The target is a bacterial ABC-type multidrug transport system ATPase and permease component.

Target sequence: MRDSFSYVFQEVFLFSNSVETNIAFSAPEIDDFYIEKAAKDAQAHDFIMELSEKYQTVVGERGLGLSGGQKQRVSIARALLKNAPVLVLDDSTSALDMGTEKKLLKTIKEDYPEKSVLISAHRMSSLVDCDEIIYMQNGKIVERGTFEELMKAGGHFAKVYEIQENQRKSAIDYEHLSSGTEEVFYG

Starting binder sequence: MKLDEILEKFAKKGFSEPVVLSFINKEKMEKFDKPEYKELMAIFIKMFKITSKKGKKFKEEFFKELEKL

Co-folded model of the target and the binder:
Amino acid sequence: MRDSFSYVFQEVFLFSNSVETNIAFSAPEIDDFYIEKAAKDAQAHDFIMELSEKYQTVVGERGLGLSGGQKQRVSIARALLKNAPVLVLDDSTSALDMGTEKKLLKTIKEDYPEKSVLISAHRMSSLVDCDEIIYMQNGKIVERGTFEELMKAGGHFAKVYEIQENQRKSAIDYEHLSSGTEEVFYG
Amino acid sequence: MKLDEILEKFAKKGFSEPVVLSFINKEKMEKFDKPEYKELMAIFIKMFKITSKKGKKFKEEFFKELEKL
């Protein structure tokens, strides 16, 4: 029962060890095939293969510093390999570009249909393909439904989405500024 | 324990700021045993970063009750 959850933390921590060891933490003797599959499904394989030592590259505090998005994807690969029935994503895709995030969530939904996924995300556009979205405020569940249903209702969720889309459009107008990624706003 | 009951109980006690929570394949977590419920509540407390005085008191009382089970 303790292994019912794979939890991906908002603040990613990687051990001072190889990428391979970080991904296979829960199953240290697992076949490399499964490590590579988890990394591919987490959208991490391509950047790992560009590292000088690939999966043997040492990362973490005493090794190579990965970007926030690279750390997120390694952490998700670790969680997928653990293969718990419930996967929890705690703001763990926020450093990914929108295209990579969409592909990641689609892959999990389609290739891990036996898993239930619980997502806390700041970017509302990430939730388009979720089966249910719950908007909670002031100790209450205020709205619930699919993305389409919440947008049609025009309530709190839809207004937050519109604010984020306006901010994203403004960020495009200032594309030479240092923060090139979309910003998610929590109220 | 059903997920909806857990969410409603937690929402009533903990939130001062808006939170969005989303699901894929929710039906596979419709029921939880006692250890799973305890772990899920700990996860929610972490995810929602409860800062209100009521929320912090609720967290303390909730974990005390769980320790008795």

All structures and substitution effects come from computation, with interfaces judged by score, and none was measured experimentally.

The binder substitution F32L is predicted to be beneficial. The original loop phenylalanine lies against target F5, whereas the smaller leucine has no persistent contact in this model. Elsewhere, binder L7 reaches target M136, E27 forms a backbone hydrogen bond to target S116, and K28 shifts from target E114 to P85. The gain may reflect this resettling, and the mutant becomes the template.

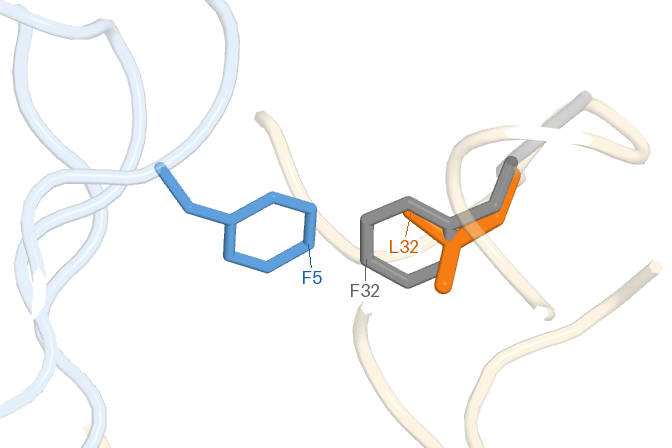
F32L is shown with target F5, with the old side chain in gray, the new one in orange and the target in blue. Dashes in these pictures mark polar contacts in a single prediction; a bond that most other predictions lack is treated as absent in the text.

K28L+I43W is far inferior by the score and is discarded. In the template, K28 of helix 2 rests on target P85 and S116, and I43 of helix 3 sits against target F5, Y7 and V88. The mutant cannot be placed reliably. Tryptophan may be too bulky for this patch, but its effect is inseparable from the loss of the lysine.

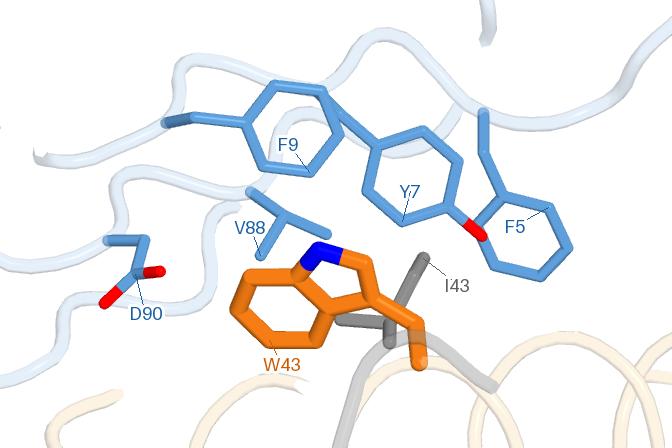
I43W is shown with target F5, Y7, F9, V88 and D90.

F10E is predicted to be strongly deleterious. F10, in helix 1, contacts target M136, and no dependable binding geometry emerges once it is replaced. A carboxylate is probably a poor partner for the nonpolar methionine side chain. The template is kept.

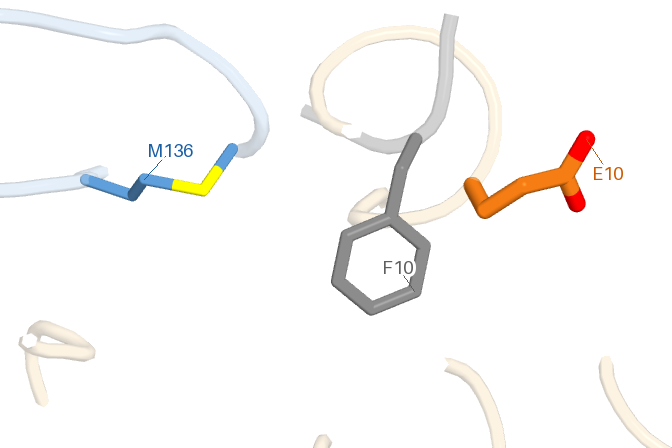
F10E is shown with target M136.

The mutant I6F+E27K+L69E is superior by the score and becomes the template. Position 6 in helix 1 and the terminal position 69 make no lasting target contact before or after. Position 27 in helix 2 keeps its hydrogen bond to target S116, which uses the binder backbone and so can survive a charge reversal. The contacts do not explain the gain, and no single substitution can be credited.

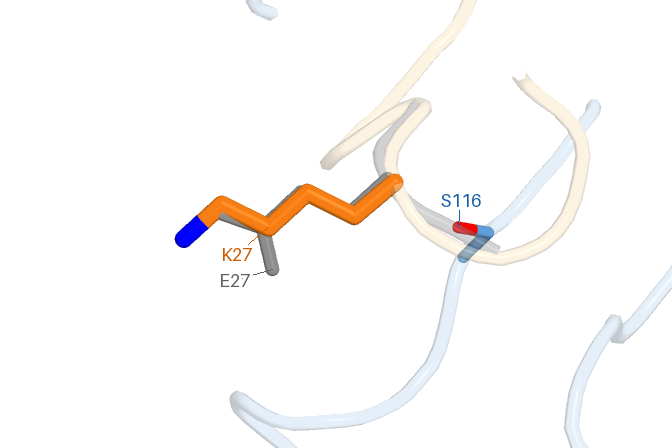
E27K is shown with target S116.

For E36Q+A42E, both in helix 3, the predicted effect is advantageous. Glutamine preserves the glutamate's hydrogen bond and packing with target S4, so this contact appears not to need a charge. Position 42 does not engage the target as either residue. The source of the improvement is unclear, and both substitutions enter the template.

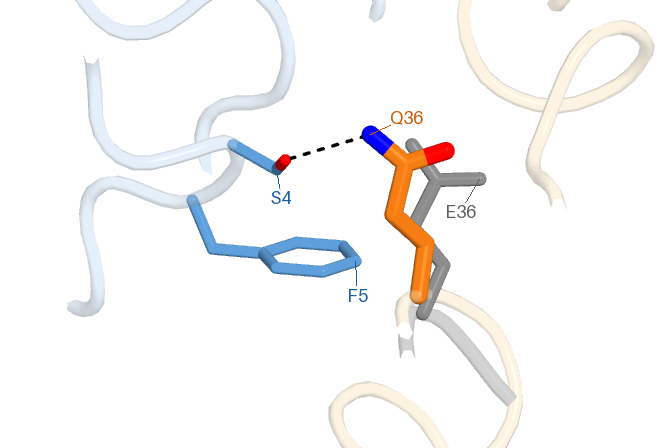
E36Q is shown with target S4 and F5.

V19I is predicted to be neutral. In the binder's strand, either residue makes a backbone hydrogen bond with target M136 and lies against it. Both are nonpolar, β-branched and suited to strands, and the extra carbon seems to add nothing. The template retains valine.

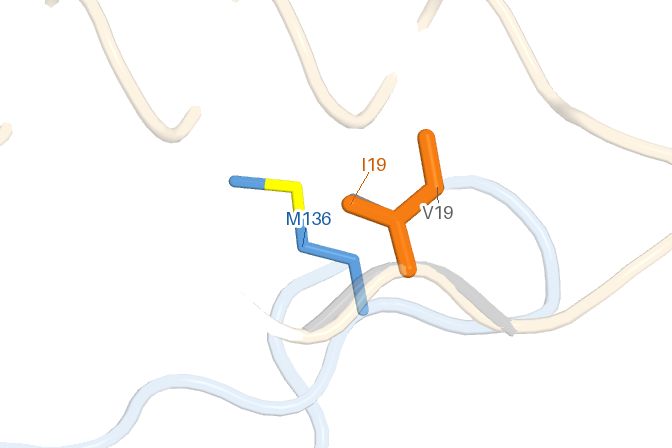
V19I is shown with target M136.

By the score, L40F is markedly inferior. L40 in helix 3 contacts target F5, and phenylalanine reaches target L118 as well. Binder L21 also gains target M136, but S22 loses target I133 and K49 loses its hydrogen bond to target Q10. The larger ring may displace the binder at a cost that outweighs the added packing. Leucine stays.

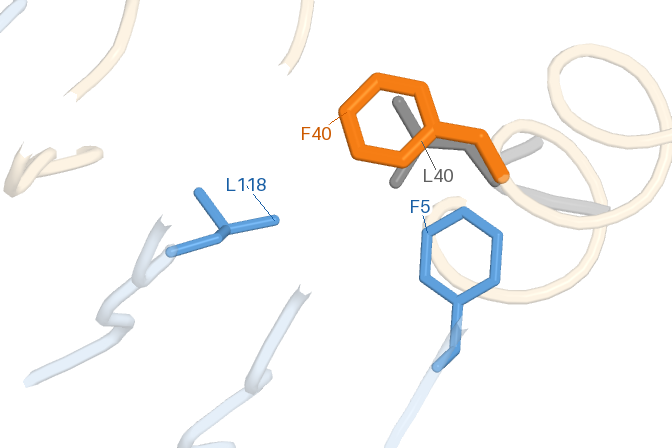
L40F is shown with target F5 and L118.

F10V is predicted to be tolerated, with no clear gain. Valine maintains the contact with target M136, which binder L21 now also touches. Together with F10E, this suggests that nonpolar character matters more here than an aromatic ring. The template is unchanged.

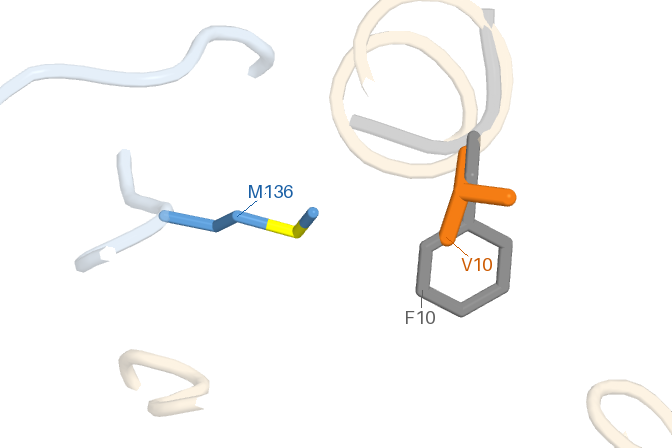
F10V is shown with target M136.

F10Y+L40V is predicted to be severely damaging. The template residues contact target M136 and F5, respectively, and the mutant yields no trustworthy complex. Tyrosine may bring a hydroxyl into nonpolar surroundings, and valine may be too short or less suited to a helix. Neither is tested alone, and neither is adopted.

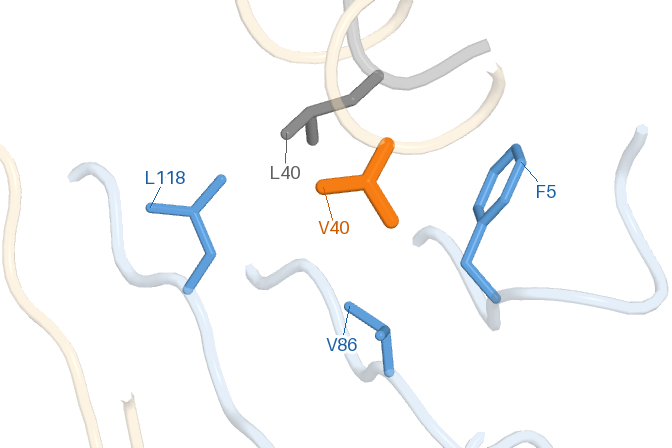
L40V is shown with target F5, V86 and L118.

F23R is inferior by the score. The strand residue F23 lies against target L118 and I134. Arginine keeps the L118 contact and the backbone hydrogen bonds to target D131 and E132, and adds a salt bridge with E132. However, it loses I134 and brings positive charge near target R144. Binder L21 also leaves target L118, and N25 loses its hydrogen bond to target P113. The salt bridge and new backbone bonds to target Q137 and N138 apparently fail to compensate, so phenylalanine remains.

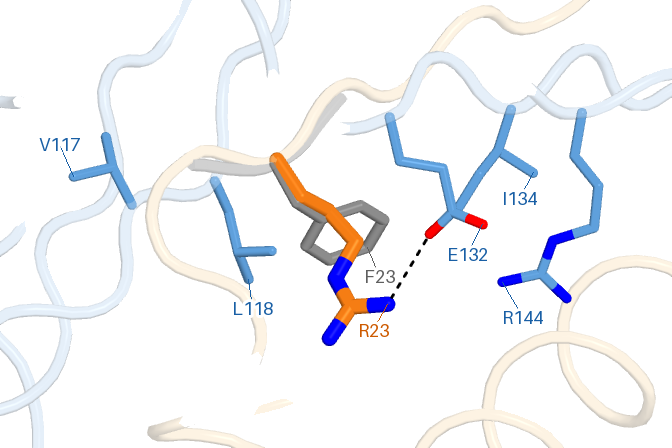
F23R is shown with target V117, L118, E132, I134 and R144.

A neutral effect is predicted for K12Q. Both side chains leave this helix 1 position only grazing target G139, so the charge probably matters little. The template keeps lysine.

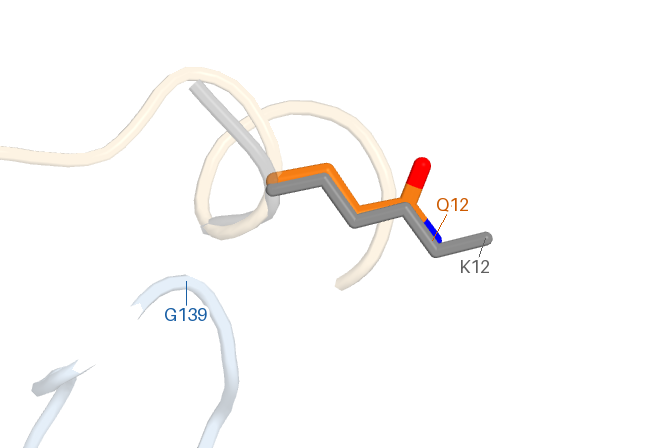
K12Q is shown with target G139.

The mutant V19P+M47E is predicted to be highly deleterious. Proline, in the strand, retains a backbone hydrogen bond with target M136 but no longer packs against it. In helix 3, M47 contacts target V88, D90 and S120, whereas glutamate moves to target F9 and puts negative charge near D90. Among other shifts, binder I43 loses target V88 and K49 loses target Q10. Lost packing and charge repulsion may both contribute, and the pair is rejected.

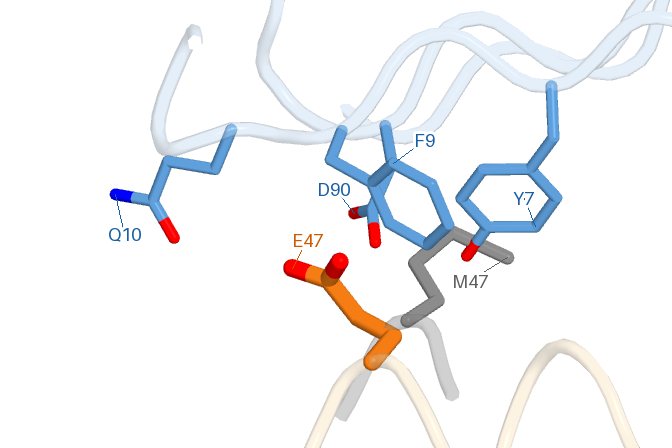
M47E is shown with target Y7, F9, Q10 and D90, with the old binder laid onto the new pose.

E39R+F44D+K49L proves far inferior by the score. In helix 3, R39 keeps the contact with target F5 and adds a salt bridge to target D3. Position 44 trades nonpolar contact with target L118 for packing and a hydrogen bond with target Y7, and its carboxylate approaches target D90. In the following loop, leucine cannot make the hydrogen bond from K49 to target Q10. The losses plausibly outweigh the new polar bonds, though no one substitution can be blamed. The template stands.

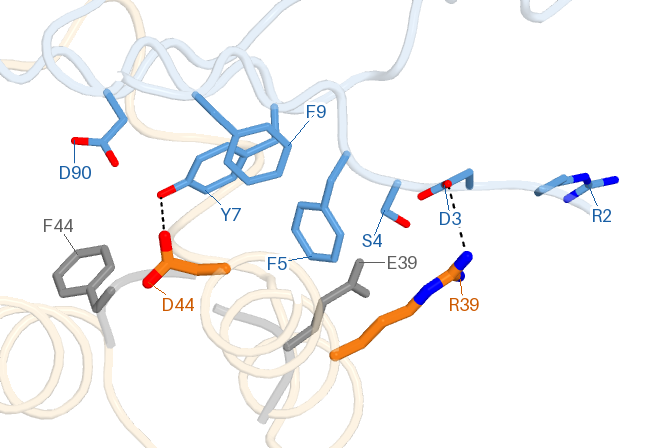
E39R and F44D are shown with target R2, D3, S4, F5, Y7, F9 and D90.

The prediction for F23N+F44I is that it is severely damaging. Both phenylalanines contact target L118, one from the strand and one from helix 3, and F23 also covers target I134. The mutant has no reliable placement, possibly because a small polar residue and a shorter aliphatic one leave this surface poorly covered. Their separate effects are unknown, and the pair is dropped.

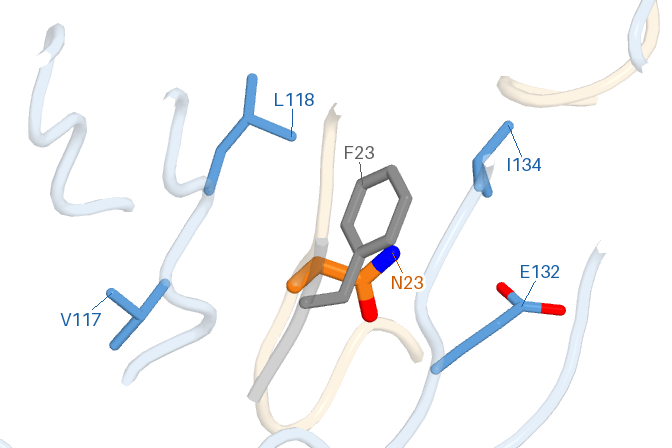
F23N is shown with target V117, L118, E132 and I134.

E8D is essentially equivalent to the template by the score. This helix 1 position only brushes target I141 with either acidic residue, which may explain why shortening the side chain has little effect. It is not adopted.

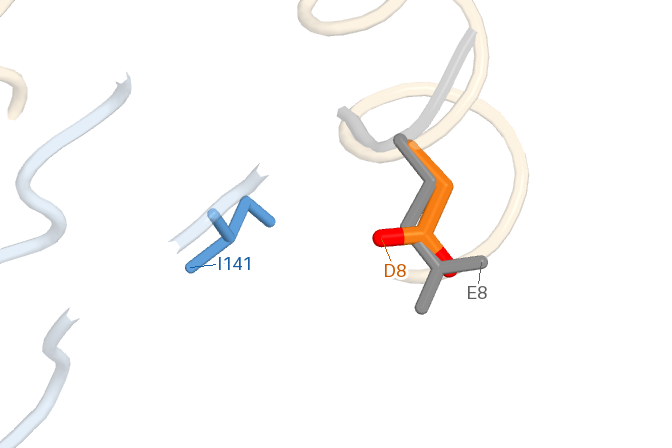
E8D is shown with target I141.

The best design is the last template, I6F+E27K+F32L+E36Q+A42E+L69E. It is far superior to the starting binder by the score, and its interface is predicted with confidence. In this model, binder L32 does contact target F5.

Final binder sequence: MKLDEFLEKFAKKGFSEPVVLSFINKKKMEKLDKPQYKELMEIFIKMFKITSKKGKKFKEEFFKELEKE

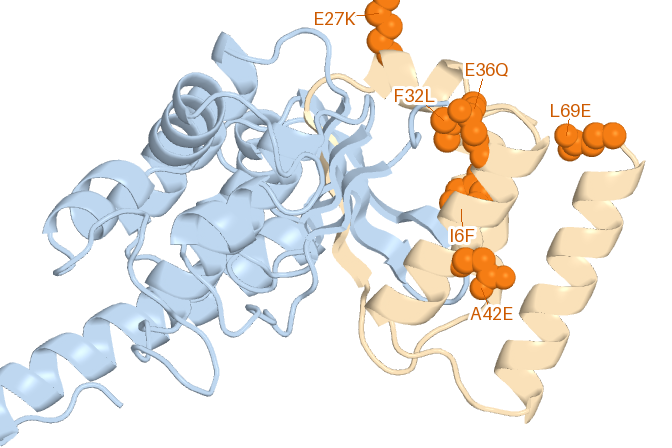
The final complex is shown with the target in pale blue, the binder in pale orange and the side chains that differ from the start as orange spheres.

For this target, the predictions favor a binder strand at positions 19–24 that forms backbone hydrogen bonds with target V117, I119, D131, E132, I134 and M136, surrounded by nonpolar packing. On the binder, they favor phenylalanine at 23 against target L118 and I134, leucine at 40 against target F5, and nonpolar residues near target M136: phenylalanine or valine at 10, and valine or isoleucine at 19. Binder I43, F44 and M47 cover target F5, Y7, V88 and L118 and appear worth keeping, although each is varied only in combination.

Polar contacts complete the modelled interface: binder D4 with target R144, K26 with target E132, Q36 with target S4, and K49 with target Q10. The improvements all arise at peripheral or noncontacting binder positions, and positions 8 and 12 accept the substitutions tried. The predictions disfavor charge at binder positions 10 and 23, a phenylalanine ring at 40 and, less certainly, extra bulk at 43, proline at 19 and acidic side chains near target D90.